# Mutating a helical minibinder against RsfS

A tryptophan on a β-strand, with aliphatic and acidic side chains nearby, marks the site studied here on the ribosomal silencing factor RsfS of Candidatus Finniella inopinata. All structures and binding effects below are computed estimates that only experiments could confirm.

Target sequence: MVTLSPPELIELITEILDDRKALDIVILDLKDRGAIVDYMIIASATSGRQVGALADTLSQSLKQRGILPVVEGMAQADWVLVDAGDVWVHIFKPDIRLFYNLEKMWSGAQVPSDLIVA

Starting 91-residue binder: SREVEKLRKAIEELRRFFEENPELAEKYKRFLDLAENVFNYLKEGVKRGEIKDFSKRVEKWKEFLILLLANQGVKEEVRELFERLFEKALQ

Co-folded model of the target and the binder:
Amino acid sequence: MVTLSPPELIELITEILDDRKALDIVILDLKDRGAIVDYMIIASATSGRQVGALADTLSQSLKQRGILPVVEGMAQADWVLVDAGDVWVHIFKPDIRLFYNLEKMWSGAQVPSDLIVA
Amino acid sequence: SREVEKLRKAIEELRRFFEENPELAEKYKRFLDLAENVFNYLKEGVKRGEIKDFSKRVEKWKEFLILLLANQGVKEEVRELFERLFEKALQ
Repeated sequence: MVTLSPPELIELITEILDDRKALDIVILDLKDRGAIVDYMIIASATSGRQVGALADTLSQSLKQRGILPVVEGMAQADWVLVDAGDVWVHIFKPDIRLFYNLEKMWSGAQVPSDLIVA
Repeated sequence: SREVEKLRKAIEELRRFFEENPELAEKYKRFLDLAENVFNYLKEGVKRGEIKDFSKRVEKWKEFLILLLANQGVKEEVRELFERLFEKALQ
């Protein structure tokens, strides 16, 4: 079984989201905050169809690399959680993202996406 | 499976609470959906005989749901209700 380090996993996920035209990709580094996971990646999609397509593409790519994610929310497709273990990915329609405002829950935890590529 | 039944009862109590408080139910509809899907995830773990691994993930999801309620400015008495129900479900 091949395992990815958290930086490698974040790089994989953000590249897929960017390639598939997800918007406003934000990475939260939660390692030193006593949080439930090490990282959260938050992105927007323009429609429920795109939310679902992004989640499906992520899930398939992760499975190809031996990571079995748990995907929640596909039926409504206004907010999908892809739980990849130490990294959770949240894909939102924009109005739903603004309503829940996960970024505000951990103000100051955001990291520039280019820092995780290195 | 004792964990599944405790969580099912907690979800039913949450649903009943929001049925009696419809303005809160509409506001927090997605939270209720997420909580119910945590239950379904644990139930899947029971079917597969993998309760230990699934319980670890459920605990993380539970903690996230509690933090989400706090972030949404939910009144203290509602947060205490959710915390009490989730605590019972995980004991």

Each step mutates the baseline, the best design so far, and is compared with it. Mutations always refer to the binder.

## Step 1: D33R, E63S, F64L, L68M

Binder Asp33 grazes target Glu72 and Gln76. On helix 3, Glu63 touches target Ile36, Phe64 lies against target Ile36, Met40, Trp79, Trp88, His90 and Leu102, and Leu68 meets target Trp79 and Tyr100. What happens when all four change?

The set is expected to reduce affinity sharply, and no reliable pose emerges. Disturbed hydrophobic packing may contribute, but no mutation can be singled out.

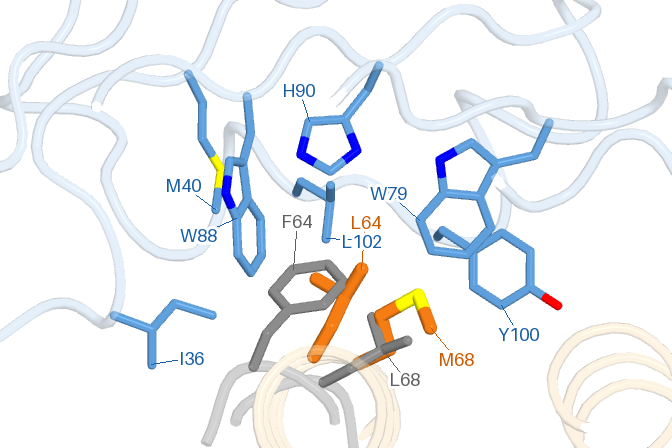
F64L and L68M near target Trp79, Trp88 and Tyr100, with old side chains gray, new ones orange and target residues blue. In every panel, a dashed line is a polar contact in that particular model; the text follows the consensus of the predictions, so the two can differ.

## Step 2: Y41E, Q72H

Binder Tyr41, on helix 2, rests on target Val70, while binder Gln72 touches target Tyr100 and hydrogen-bonds to the backbone there and at Phe99. How do glutamate and histidine compare?

The pair is expected to reduce affinity. The binder's placement becomes uncertain, leaving no contacts to explain why.

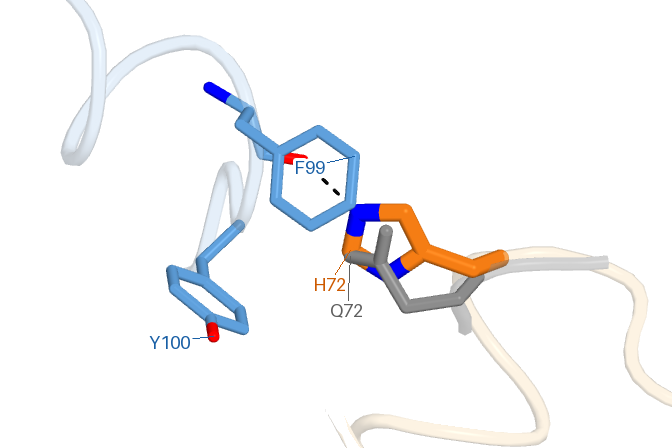
Q72H beside target Phe99 and Tyr100.

## Step 3: L34I, F64H

Binder Leu34 leans on target Glu72, and binder Phe64 occupies the patch around target Trp79 and Trp88. What follows from an isomer swap and a different ring?

A large reduction in affinity is expected, with no dependable pose. Polar histidine may suit this greasy patch poorly, though L34I could also be responsible.

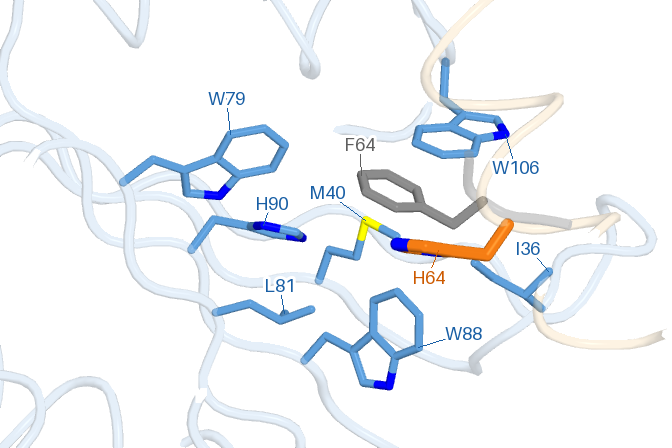
F64H, laid onto the earlier design's pose, near target Trp79, Trp88 and His90.

## Step 4: Y41E, K56R, E63F, F64I

Binder Tyr41 touches target Val70, and binder Lys56 has no steady partner. Binder Glu63 meets only target Ile36, while Phe64 spans the hydrophobic patch. What does this combination do?

It is expected to enhance affinity greatly, and all four mutations enter the baseline. The pose shifts: Phe63 covers target Ala35, Ile36, Trp88 and Trp106, and Ile64 sits on target Trp79 and Trp88. Arg56 forms a salt bridge with target Asp83. Glu41 hydrogen-bonds to the backbone of target Gly73, despite the like charge of target Glu72 nearby.

Binder Arg30 and Phe31 also gain target Phe99, and binder Leu34 reaches target Tyr100. Broader nonpolar coverage plausibly helps, but the credit belongs to the group.

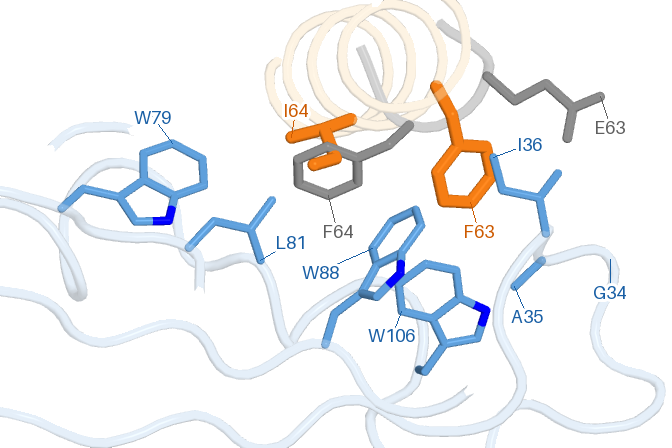
F64I and E63F near target Ile36, Trp79, Trp88 and Trp106.

## Step 5: L34F, E41D, K60W, L68Y

Binder Leu34 and Leu68 now share target Trp79 and Tyr100, and Glu41 holds the target's Gly73 backbone. Binder Lys60 pairs with target Glu72 and Asp83 while lying across Leu81 and Trp88. How do three aromatics and a shorter acid fare?

Affinity is expected to fall steeply, and the complex has no trustworthy pose. Crowding and lost charge pairing are both possible causes.

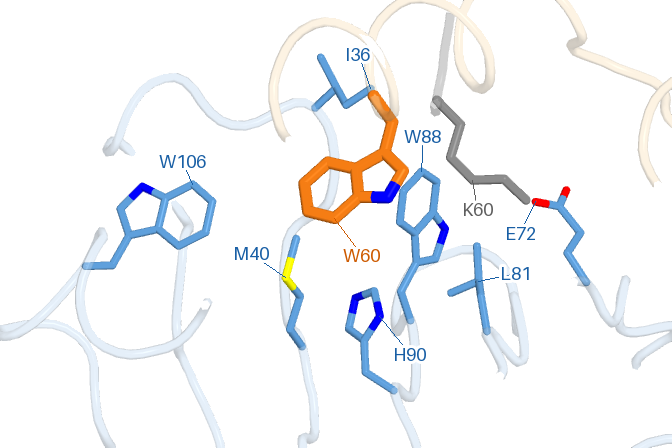
K60W near target Glu72, Leu81 and Trp88.

## Step 6: K60G

Binder Lys60 offers its charge to target Glu72 and Asp83 and its hydrocarbon stem to Leu81 and Trp88. What if the side chain is removed?

This alone is expected to reduce affinity greatly, and no reliable pose remains. Glycine supplies neither charge nor packing, and probably weakens helix 3 too.

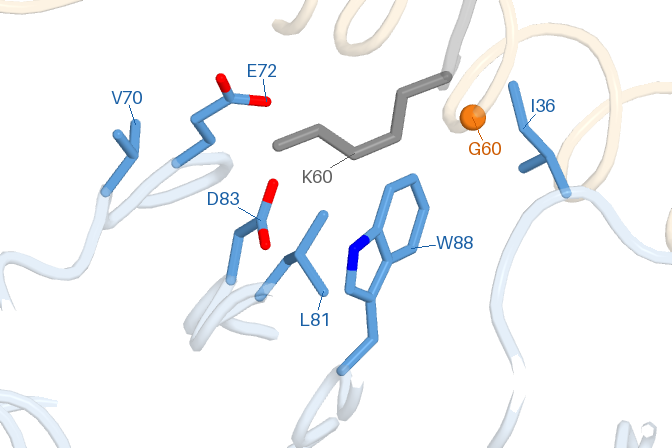
K60G near target Glu72, Leu81, Asp83 and Trp88.

## Step 7: E41N, K60Y

Binder Glu41 sits by target Glu72 and Gly73, and binder Lys60 links target Glu72 and Asp83. What do neutral replacements bring?

They are expected to reduce affinity substantially. Asn41 keeps the backbone hydrogen bond, while Tyr60 contacts target Ile36, Met40 and Trp88 and hydrogen-bonds to His90. The salt bridges of binder positions 56 and 60 disappear, and a new one from binder Arg57 to target Asp83 apparently cannot compensate.

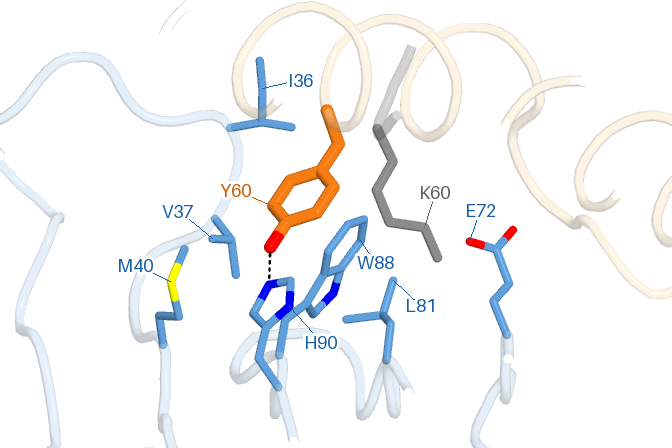
K60Y among target Ile36, Met40, Trp88 and His90.

## Step 8: K60A, L68I, N71W, Q72V

Binder Lys60 bridges the target acids, and Leu68 touches target Trp79, Tyr100 and Leu102. Binder Asn71 and Gln72 hydrogen-bond to the target backbone from Phe99 to Asn101. What comes of making all four nonpolar?

The expected result is a large reduction in affinity, without a credible pose. Losing these polar side-chain interactions is a likely contributor.

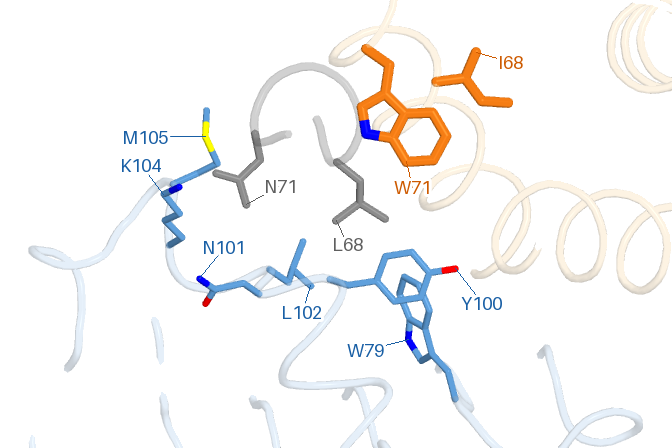
N71W and L68I, laid onto the earlier design's pose, near target Trp79, Tyr100 and Met105.

## Step 9: R57S

Binder Arg57, on helix 3, lies against target Val70 and forms a salt bridge with target Glu72. How does a small polar residue compare?

Serine is expected to reduce affinity sharply. It only brushes target Glu72, and binder Glu41 loses its backbone hydrogen bond. Arginine may both grip the target's acid and ease its repulsion of Glu41.

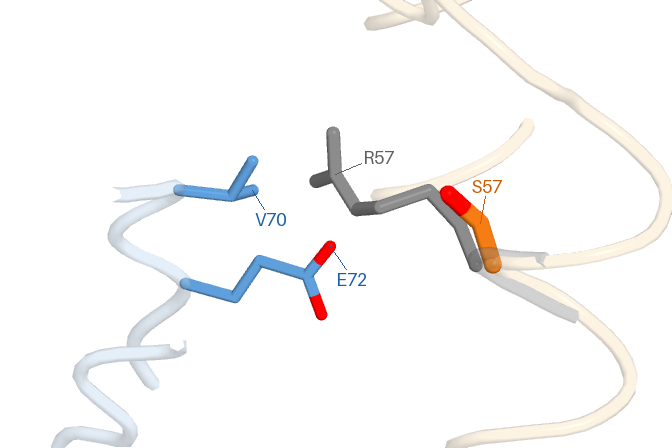
R57S beside target Val70 and Glu72.

## Step 10: N37E, E41F, K43L, R57S

On helix 2, binder Asn37 touches target Gln76, Glu41 adjoins target Glu72, and Lys43 has no lasting contact. Binder Arg57 pairs with that same target acid. What happens when they change together?

A reduction in affinity is expected, though a milder one than for R57S alone. Phe41 rests on target Glu72, Gly73 and Met74, Ser57 hydrogen-bonds to target Glu72, Glu37 skims target Met74, and Leu43 stays clear. Removing the acid at binder position 41 may soften the loss of arginine.

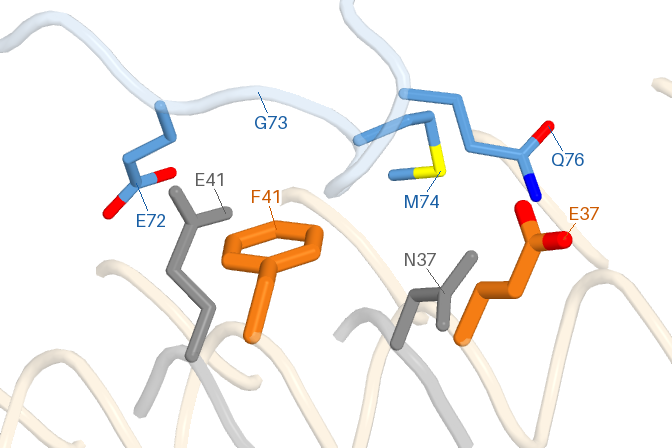
E41F and N37E near target Glu72, Gly73, Met74 and Gln76.

## Step 11: K60R

Binder Lys60 reaches target Glu72 and Asp83 across Leu81 and Trp88. What does another positive side chain do here?

Arginine is expected to reduce affinity greatly. It retains both salt bridges and the packing, so the contacts do not explain the loss. Its broader tip may fit less comfortably.

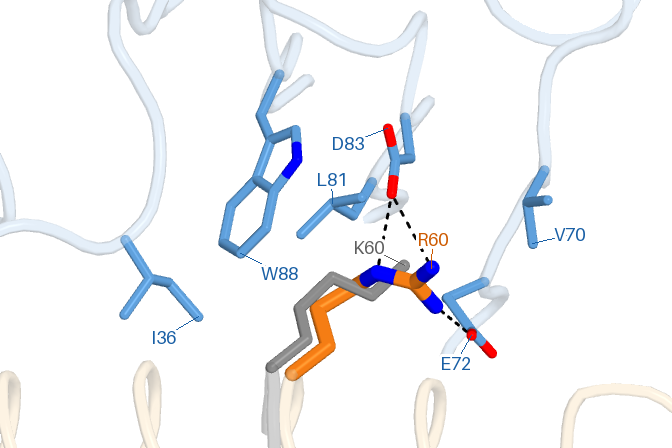
K60R near target Glu72, Leu81, Asp83 and Trp88.

## Step 12: R8E, Q72H

Binder Arg8, on helix 1, has no steady target contact, and binder Gln72 hydrogen-bonds to the backbone of target Phe99. What do a charge reversal and a ring change?

Together they are expected to enhance affinity, and both join the baseline. His72 keeps the hydrogen bond and adds packing against target Phe99 and Tyr100, a plausible gain, although Glu8 could help indirectly. Y41E and Q72H, unfavorable together in step 2, now coexist, which suggests that context matters.

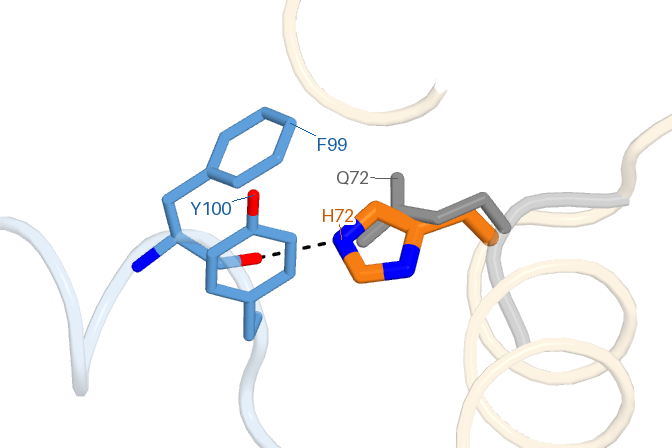
Q72H beside target Phe99 and Tyr100.

## Step 13: R30N, R57F, E59A, F63Q

Binder Arg30 touches target Phe99, Arg57 pairs with target Glu72, Glu59 grazes target Ile36, and Phe63 covers target Ala35, Ile36 and Trp88. How does this set fare?

Affinity is expected to drop markedly. Asn30 and Ala59 keep similar contacts, but Phe57 cannot form the salt bridge and Gln63 retains only target Ile36. Those losses are the likeliest causes.

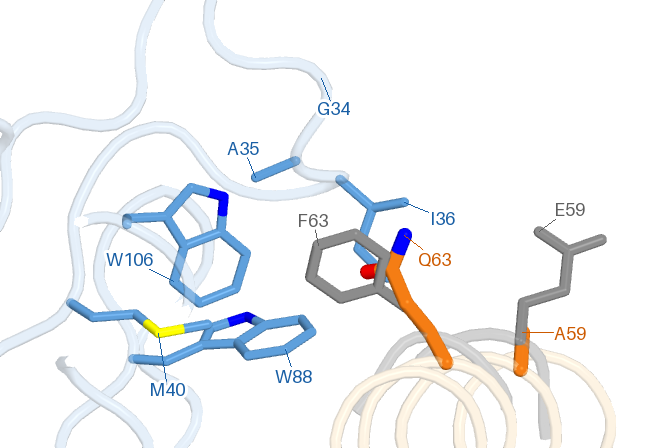
F63Q and E59A near target Ala35, Ile36 and Trp88.

## Step 14: R30T, K60R, L68I, N71K

Binder Arg30 uses its backbone to hydrogen-bond to target Tyr100, and Lys60 links the target acids. Binder Leu68 meets target Trp79, Tyr100 and Leu102, while Asn71 bonds to the backbone of target Asn101. What do the replacements do?

They are expected to reduce affinity greatly. Thr30 and Lys71 lose those hydrogen bonds, although Ile68 adds target Met105. Arg60 keeps its salt bridges but, given step 11, could account for the decline by itself.

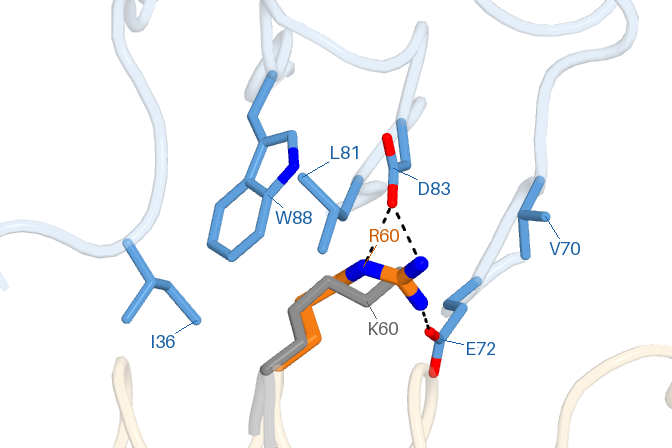
K60R beside target Glu72, Asp83 and Trp88.

## Step 15: N37E, K60R, L68E, N71F

Binder Asn37 touches target Gln76, and Lys60 pairs with target Glu72 and Asp83. Binder Leu68 lies against target Trp79 and Tyr100, and Asn71 against target Lys104 and Met105. What is the combined effect?

A steep reduction in affinity is expected, and the pose is unresolved. Beyond the known cost of K60R, Glu68 probably puts charge into a hydrophobic contact.

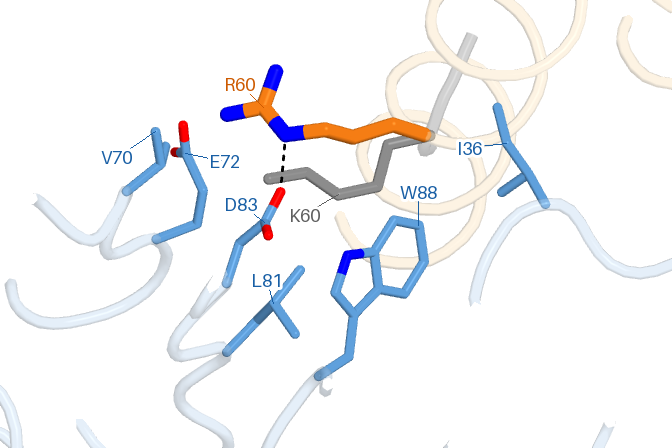
K60R near target Glu72, Leu81 and Asp83.

## Step 16: R56N, E59K, I64W, L67I

Binder Arg56 pairs with target Asp83, and Glu59 skims target Ile36. Binder Ile64 meets target Trp79 and Trp88, and Leu67 meets target Met105 and Trp106. What does reshaping this face of helix 3 do?

It is expected to reduce affinity considerably. Trp64 reaches target Met40, Trp88, His90, Leu102 and Trp106 but leaves Trp79. Asn56 and Lys59 lack steady partners, Ile67 loses target Trp106, and binder Lys60 and Trp61 lose their bonds to target Glu72. The bulky indole may displace its neighbors.

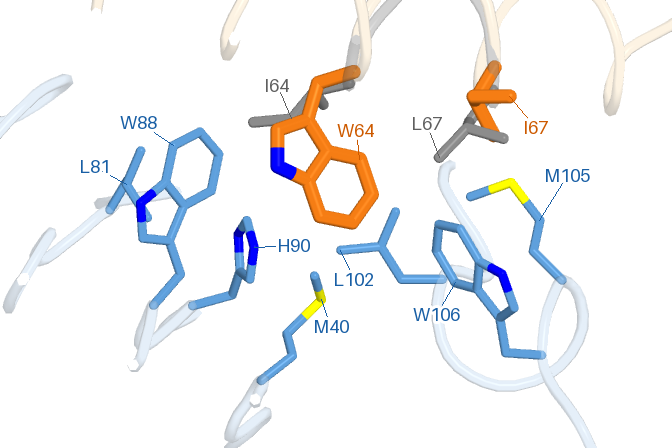
I64W and L67I near target Trp88, His90, Met105 and Trp106.

## Step 17: F63V

Binder Phe63 spans target Ala35, Ile36 and Trp88. How does a smaller hydrophobic residue compare?

Valine is expected to reduce affinity. It touches only target Ile36, suggesting that reach matters here as well as hydrophobicity.

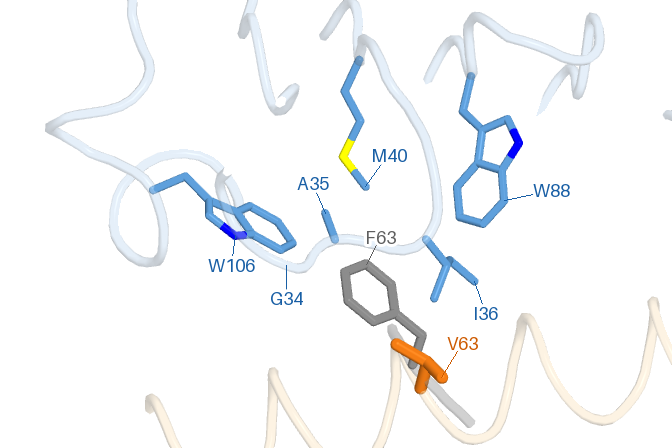
F63V near target Ala35, Ile36 and Trp88.

## Step 18: I66A

Binder Ile66, on helix 3, makes no steady target contact. What does trimming it do?

Affinity is expected to stay about the same, and the baseline keeps isoleucine. Ala66 also lacks a partner, which likely explains the indifference.

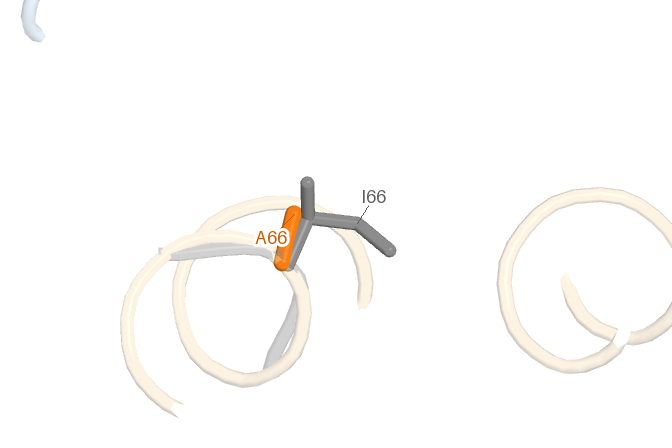
I66A, with no target residue close enough to draw.

## Step 19: A89L

Binder Ala89, on helix 4, has no lasting contact with the target. What does enlarging it do?

Leucine is expected to enhance affinity and is kept. It makes no steady target contact itself, but binder Phe63 regains target Trp106. Better packing within the binder is a possible, unproven reason.

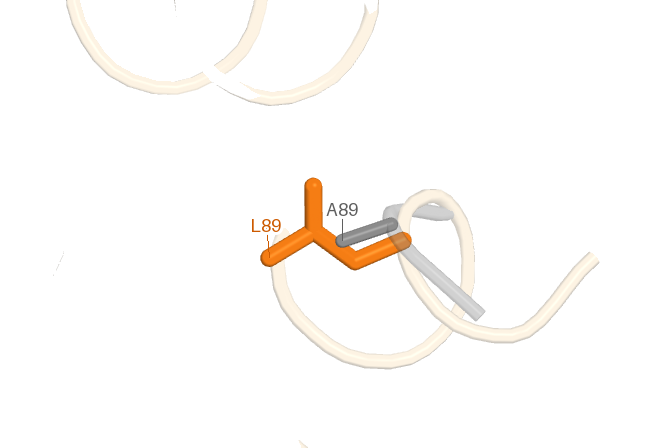
A89L, with no target residue near enough to show.

## The resulting design

The best design carries R8E, Y41E, K56R, E63F, F64I, Q72H and A89L. Its interface is confidently modelled, and it is expected to have far higher affinity than the start.

Final sequence: SREVEKLEKAIEELRRFFEENPELAEKYKRFLDLAENVFNELKEGVKRGEIKDFSRRVEKWKFILILLLANHGVKEEVRELFERLFEKLLQ

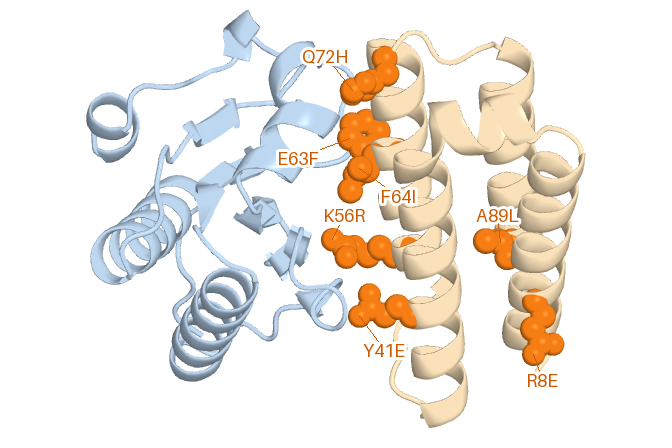
The final complex, with the target pale blue, the binder pale orange and side chains differing from the start as orange spheres.

## What RsfS wants from a binder

The predictions favor positive side chains facing target Glu72 and Asp83: binder Arg56, Arg57 and especially Lys60, where even arginine fares poorly.

They also favor well-fitted hydrophobic cover. Binder Phe63 spans target Ile36, Trp88 and Trp106, while Leu34, Trp61, Ile64 and Leu68 surround target Trp79, and Leu67 meets target Met105 and Trp106. At the edges, binder Phe31 and His72 lie against target Phe99 and Tyr100, and His72 and Glu41 hydrogen-bond to the target backbone.

Single mutations argue against replacing Lys60 or shrinking positions 57 and 63. Less certainly, because the evidence comes from combinations, the predictions disfavor histidine or tryptophan at position 64 and an acid at position 68.